The binder covered a mixed surface on a Rhizobium DUF982 domain-containing protein: a hydrophobic patch of phenylalanine, isoleucine and leucine on a short helix and the loop after it, bordered by mostly acidic side chains.

Target sequence, possibly one domain of the protein: MNQERVEFSEFILWEVPVFIRIGSGVRETIDGPREALEHLLNRWPAERGQQYESAKAACRLSVQHYGSLEEARDSFLSAAREAGVLA

Starting design, a three-helix minibinder of 81 residues: MSLAEEIIARIRRLKRRLRHADSAERIRLLAQMVRALERLIREGDLSEEEREEVREVLANTRRVLRKERARRAAEEAAAGQ

Backbone model:
């Protein structure tokens, strides 16, 4: 809704993306925590463990500029490995 | 809408398209993002603080584009002729 000003950090990309494939879909390239969070919230496999919850938290913090970009990537990578979607 | 706001909206749309793009399209999109970021710095009437932030994004985007181009070139070389 109301944003105080444009946060240009929203455009920072992970220099090493995470590649995933969910179900029979195409391989997707995940370039940052906002994209990762959208997958975690909306498209993730139903079997969800501790790494899934940690990745959601880390990606939320990174999107809100309160958390590390690299920690969010590492957490998402771990969640992708846990869920078996790492491609 | 200001010119800066228009360019920022374009960058946001380009970034959104990366999600499902194949390698060739990713290179085209990243290149367009670089040019838009350059234009934003040059023409966006940004404060010095905003300009420095955009320079950081531009440097990041250039690095990502370079790595994407290198990955594609390596894949083509490995495929042989």
């Amino acid at each position: 809704m109301n944003q105080e000003r444009v946060e240009f950090s929203e455009f920072i990309l992970w220099e090493v993306p995470v590649f995933i494939r969910i179900g029979s879909g195409v391989r997707e390239t995940i370039d940052g925590p906002r994209e990762a969070l959208e997958h975690l919230l909306n498209r993730w496999p139903a079997e969800r463990g501790q790494q899934y919850e940690s990745a959601k938290a880390a990606c939320r913090l990174s999107v809100q500029h309160y958390g590390s970009l690299e920690e969010a990537r590492d957490s998402f990578l771990s969640a992708a490995r846990e869920a078996g979607v790492l491609a | 809408m200001s010119l800066a706001e228009e360019i920022i909206a374009r960058i946001r749309r380009l970034k959104r398209r990366l999600r499902h793009a194949d390698s060739a399209e990713r290179i085209r999109l990243l290149a367009q993002m670089v040019r838009a970021l350059e234009r934003l710095i040059r023409e966006g009437d940004l404060s010095e603080e905003e300009r420095e932030e955009v320079r950081e994004v531009l440097a990041n985007t250039r690095r990502v584009l370079r790595k994407e181009r290198a990955r594609r070139a390596a894949e083509e070389a490995a495929a042989g002729q």

All structures and binding effects described here were predicted by computation, and none was measured.

At the start, the binder's first helix placed Ile8, Ile11, Arg12 and Lys15 around target Phe11. Its third helix ran from target Phe8 past Ile12 and Leu13 to Glu15. Each step altered the baseline, meaning the best design so far, and was compared with it.

The first step, K15E in the first helix, came out far behind in the prediction. Binder Lys15 had rested against target Phe11 and Leu13, donated a hydrogen bond to the backbone of Glu10 and formed a salt bridge with Glu35. Glutamate paired with target Arg34 instead, but gave up those interactions and put a negative charge beside Glu35, which probably added to the cost.

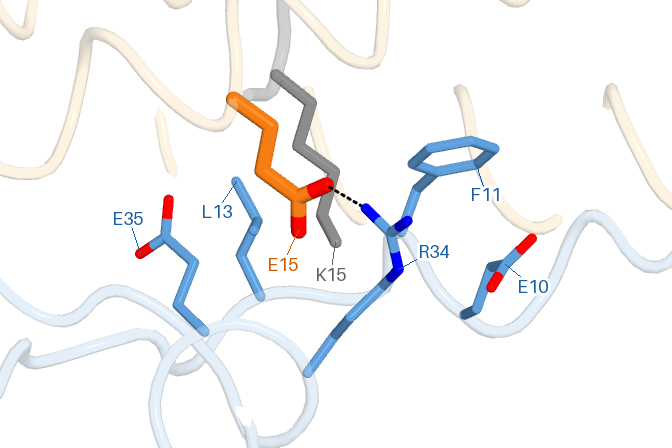
K15E, with the old side chain in gray, the new one in orange, and target Glu10, Phe11, Leu13, Arg34 and Glu35 in blue. Throughout, dashed lines are the polar contacts of just the one model drawn; a bond that most other predictions lack is treated as absent in the text.

With V54E, in the third helix, predicted affinity was much lower. Binder Val54 had lain against target Phe8. The variant could not be placed reliably on the target, so its contacts were unknown, but a charged carboxylate would plausibly be a poor partner for that nonpolar ring.

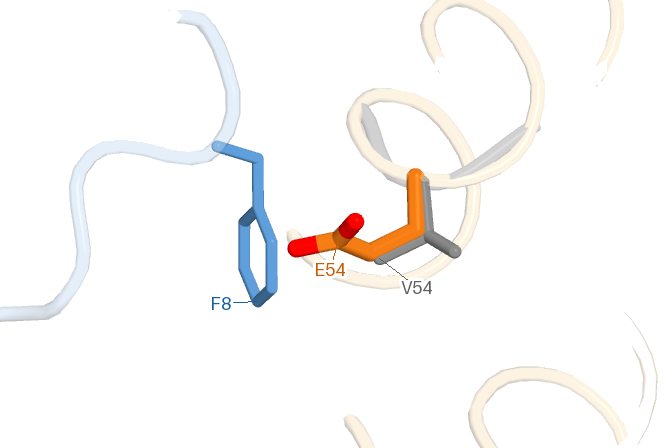
V54E near target Phe8, with the variant superimposed on the earlier design's pose.

Farther along the third helix, V64I left predicted affinity about the same. Isoleucine touched target Leu13 and Glu15 just as valine had, and binder Leu18 picked up a contact with target Asp31. The extra carbon seemed to fit without offering anything useful, so the starting design remained the baseline.

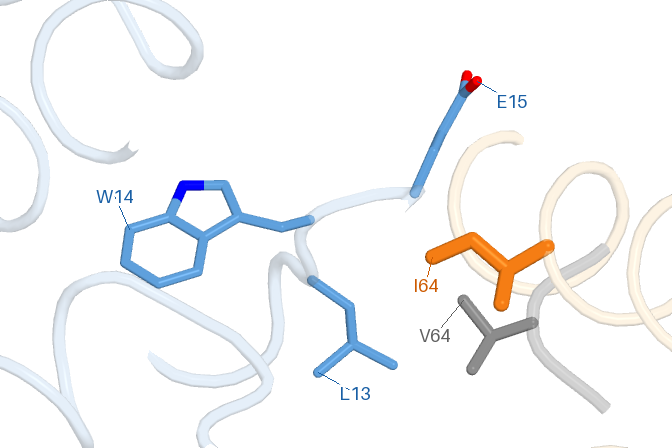
V64I beside target Leu13, Trp14 and Glu15.

The next step, E68R in the third helix, came out ahead in the prediction. Binder Glu68 had made no consistent contact, and arginine only grazed target Pro17. Elsewhere, binder Leu18 met target Asp31, while binder Arg63 lost its packing against target Glu15. These contacts did not readily explain the gain, though swapping a negative charge for a positive one near an acidic surface may have helped at a distance. E68R was carried forward into the baseline.

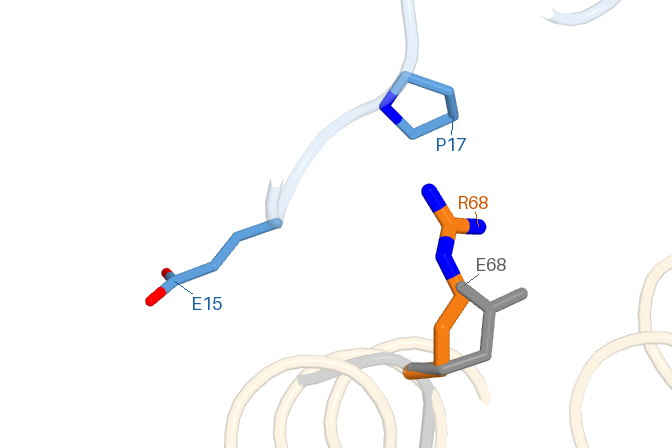
E68R near target Glu15 and Pro17, with the old binder superimposed on the new pose.

At the neighboring position, K67R finished level with the new baseline in the prediction and was not kept. Binder Lys67 had both leaned on target Glu15 and formed a salt bridge with it. Arginine retained only the packing, while binder His20 gained a contact with target Glu28. Salt bridges at an interface's edge often contribute little, because water competes for both charges.

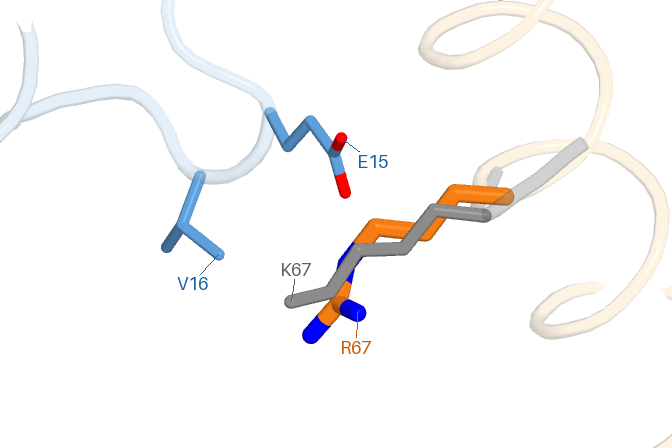
K67R alongside target Glu15 and Val16.

In the first helix, I11L was expected neither to help nor to hurt. Both side chains sat against target Phe11, suggesting that the ring accepted either shape of a similarly sized hydrocarbon. The baseline kept Ile11.

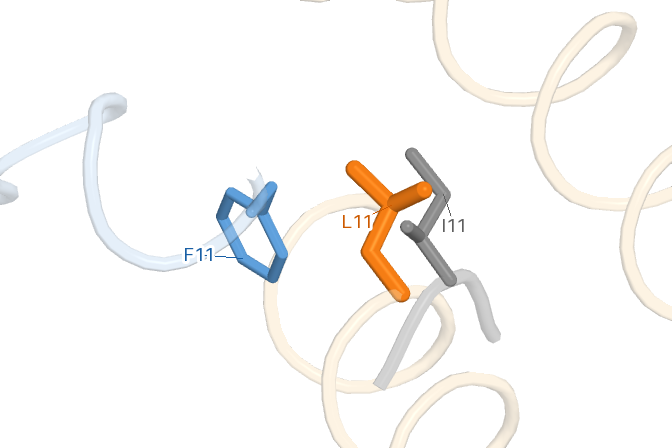
I11L next to target Phe11.

K15Y lowered predicted affinity and was set aside. Tyrosine preserved the packing against target Phe11 and Leu13 and reached Arg34, but the hydrogen bond to the Glu10 backbone disappeared. New salt bridges, from binder Arg19 to target Glu35 and from binder Glu49 to target Arg5, did not make up the difference. Lysine's charged tip apparently supplied something that packing could not replace.

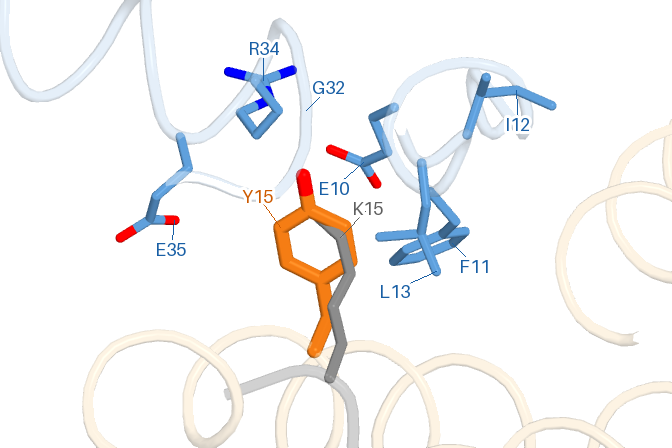
K15Y among target Glu10, Phe11, Leu13, Arg34 and Glu35.

V57A, in the third helix, made no appreciable difference to predicted affinity. Binder Val57 had nestled against target Phe8, Phe11 and Ile12, which alanine only brushed. Binder Ile8 and Arg12 also lost their packing with target Phe11, as did binder Lys15 with target Leu13, while binder Arg63 regained its packing with target Glu15. The contacts did not explain why this thinner interface fared equally well. Val57 stayed.

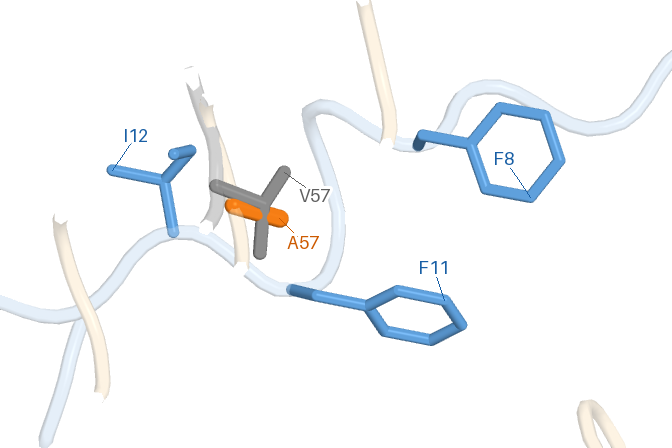
V57A facing target Phe8, Phe11 and Ile12.

With K67M, the prediction was essentially unchanged, and so the baseline stood. Methionine lay against target Glu15 as lysine had, but could not form a salt bridge. This supported the idea that a charge at binder position 67 was dispensable.

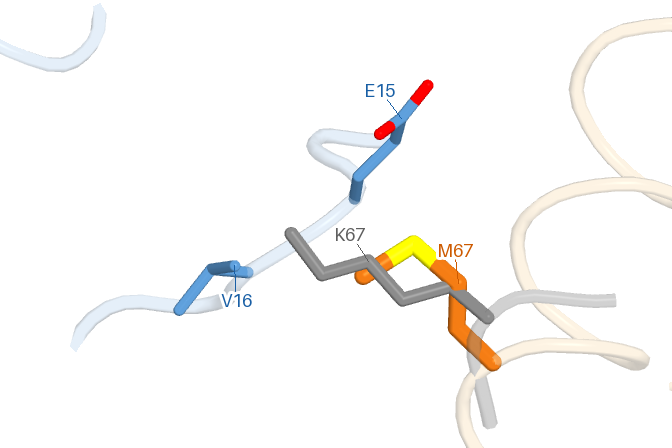
K67M beside target Glu15 and Val16.

The change I11R was expected to hurt and was not adopted. Arginine maintained the contact that binder Ile11 had made with target Phe11 and even added a hydrogen bond to that residue's backbone. Since leucine had been tolerated here, a likely reason was the cost of drawing a charged group partly out of water. An added hydrogen bond need not repay that cost.

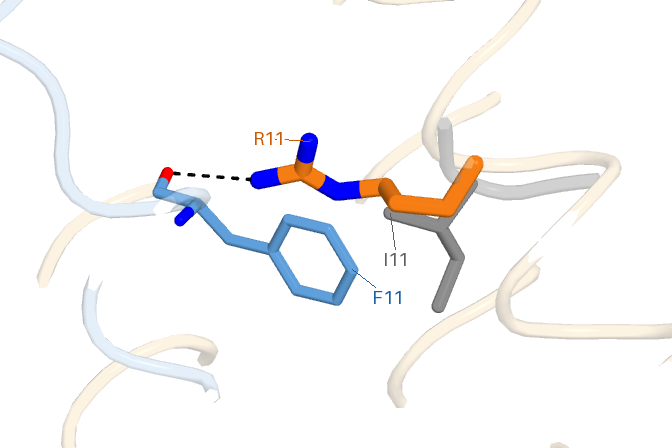
I11R alongside target Phe11.

K67S came out even with the baseline in the prediction. The short serine lost the salt bridge and scarcely reached target Glu15. Meanwhile, binder Arg19 paired with target Glu38, and binder Arg71 formed a hydrogen bond to the backbone of target Glu15. These may have compensated, although the simpler reading was that position 67 contributed little. Lysine was retained.

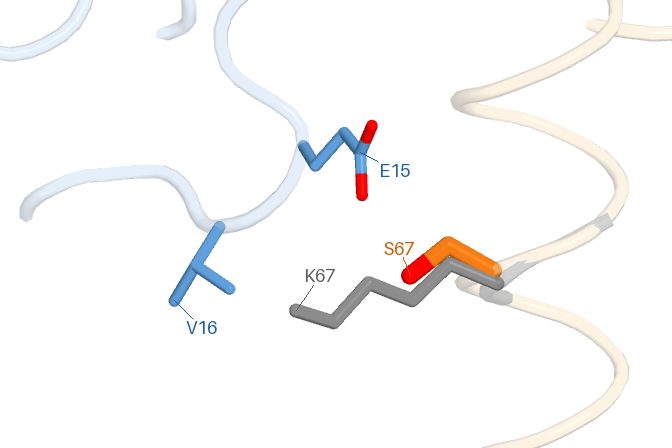
K67S near target Glu15 and Val16.

In the second helix, L40I had a neutral predicted effect. Binder Leu40 had only skimmed target Phe8, whereas isoleucine made fuller contact, and binder Glu49 gained a salt bridge with target Arg5. The additional contacts brought no evident advantage, and the change was left out.

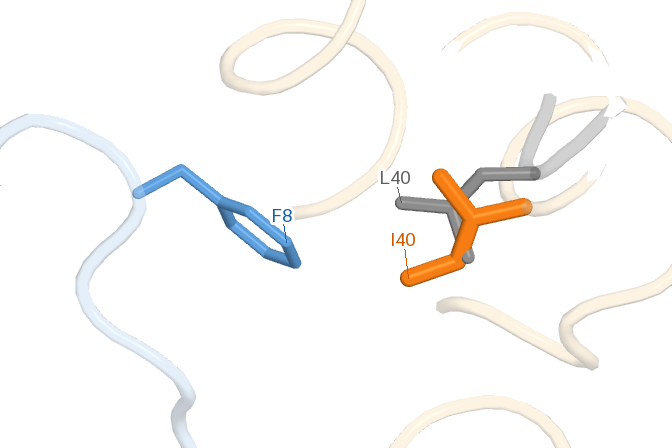
L40I next to target Phe8.

The following step combined R26Y in the second helix with E53Q and V54A in the third, and predicted affinity was higher. Binder Arg26 had formed a salt bridge with target Asp31, while tyrosine settled against target Thr29. Binder Gln53 gave up glutamate's salt bridge with target Arg5 but stayed on Phe8, as did the smaller binder Ala54.

The first helix changed partners too. Binder Lys15 now lay against target Asp31 and paired with its charge, and binder Arg19 paired with target Glu35. Packing was lost between binder Ile8, Lys15 and Val57 and target Phe8, Leu13 and Ile12, respectively. Removing the binder's Arg26 may have freed target Asp31 for the lysine, but no change was tested alone, so none could take the credit. All three joined E68R in the baseline.

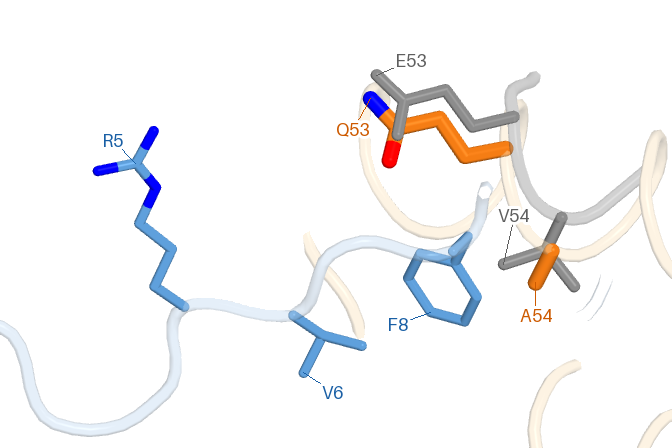
E53Q and V54A with target Arg5, Val6 and Phe8.

S2T, K15M and V34I together fell far behind that baseline in the prediction and were discarded. Binder positions 2, in the opening loop, and 34, in the second helix, had no lasting target contact before or after. Methionine at position 15 touched target Phe11 and Leu13 but lost both the Glu10 backbone hydrogen bond and the Asp31 salt bridge. Binder Val57 regained target Ile12, and binder Lys67 paired with target Glu15. Losing Lys15 was the likeliest cause of the drop, although the other changes could have affected the binder's own structure.

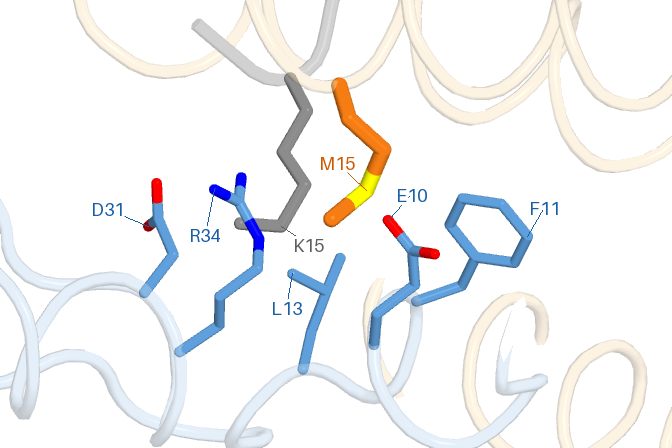
K15M among target Glu10, Phe11, Leu13, Asp31 and Arg34.

A54F, N60Y and R71M, all in the third helix, were expected to hurt greatly as a set. Binder Phe54 contacted target Val6 and Phe11 in place of Phe8. Binder Tyr60 kept target Ile12 and reached Leu69, but lost asparagine's hydrogen bond to the Leu13 backbone. Binder Met71 lacked arginine's faint contact with target Val16.

Elsewhere, binder Ile8 lost its packing with target Phe11, and binder Lys15 and Leu18 lost theirs with target Asp31, while salt bridges formed to target Glu35 and Arg5. The bulky rings may have pushed the binder out of its earlier fit, though their individual effects could not be separated. The baseline was unchanged.

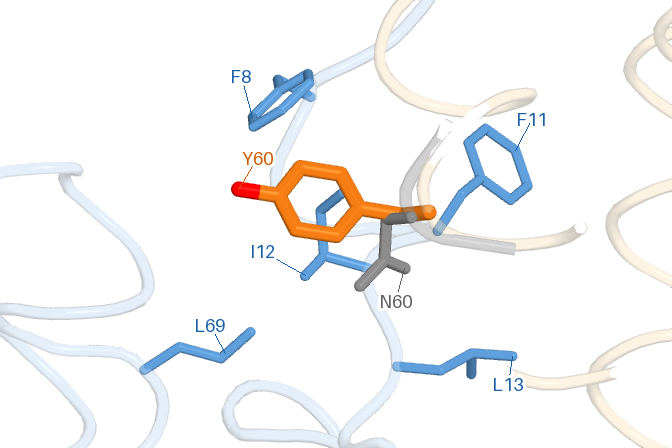
N60Y with target Phe8, Phe11, Ile12, Leu13 and Leu69.

For K15A, I27V and K67A combined, predicted affinity was lower. Binder Ala15 hardly reached target Phe11 and Asp31 and made neither lysine's hydrogen bond nor its salt bridge. Nearby, binder Leu18 moved from target Asp31 to Leu13, and binder Arg19 lost its contacts with target Glu28 and Thr29, although binder Val57 recovered target Ile12. Position 27, in the binder's second helix, stayed out of steady contact, and binder Ala67 rested against target Glu15, which lysine had only grazed. The loss of Lys15 again seemed the most plausible cause, and these changes were dropped.

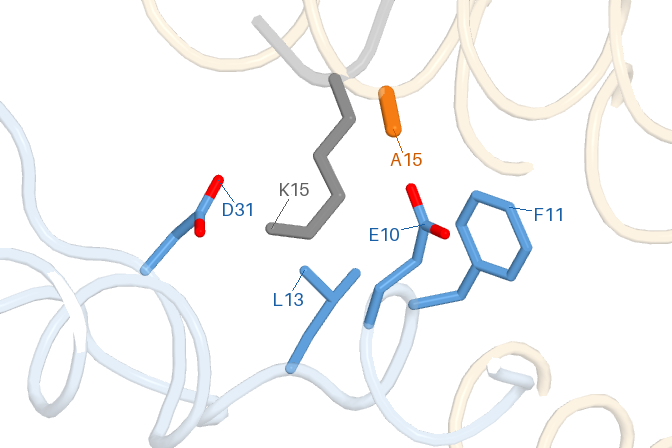
K15A beside target Glu10, Phe11, Leu13 and Asp31.

The best design overall carried R26Y, E53Q, V54A and E68R, and it came out far ahead of the starting design in the prediction.

Final sequence: MSLAEEIIARIRRLKRRLRHADSAEYIRLLAQMVRALERLIREGDLSEEEREQAREVLANTRRVLRKRRARRAAEEAAAGQ

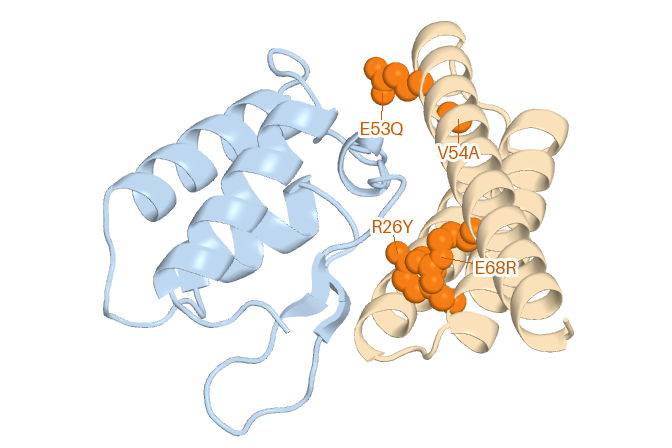
The whole final complex, with the target in pale blue, the binder in pale orange and the side chains that differ from the start as orange spheres.

Against this target, the predictions favored nonpolar cover for its phenylalanines. Binder Ile8, Ile11 and Val57 covered target Phe11, while binder positions 40, 50, 53, 54 and 57 surrounded target Phe8. Binder position 11 suited isoleucine or leucine, and position 54 a small nonpolar residue. Position 57 tolerated alanine, and position 64, over target Leu13, accepted valine or isoleucine.

Around that patch, the predictions favored positive charge and hydrogen bonds to the target's backbone. The clearest preference was for binder Lys15, which combined packing, a backbone hydrogen bond and an acidic partner, and every design that replaced it fell behind. Binder Arg12, Arg19 and Arg63 paired with target Glu10, Glu35 and Glu15, and binder Asn60 bonded to the backbone of target Leu13. In the binder, Arg68 was expected to help despite little direct contact, Tyr26, Gln53 and Ala54 were favored as a group, and position 67 was permissive. The predictions argued against replacing Lys15, against arginine at 11 or glutamate at 54 and, less certainly because they were tested in combination, against large aromatic side chains at 54 and 60.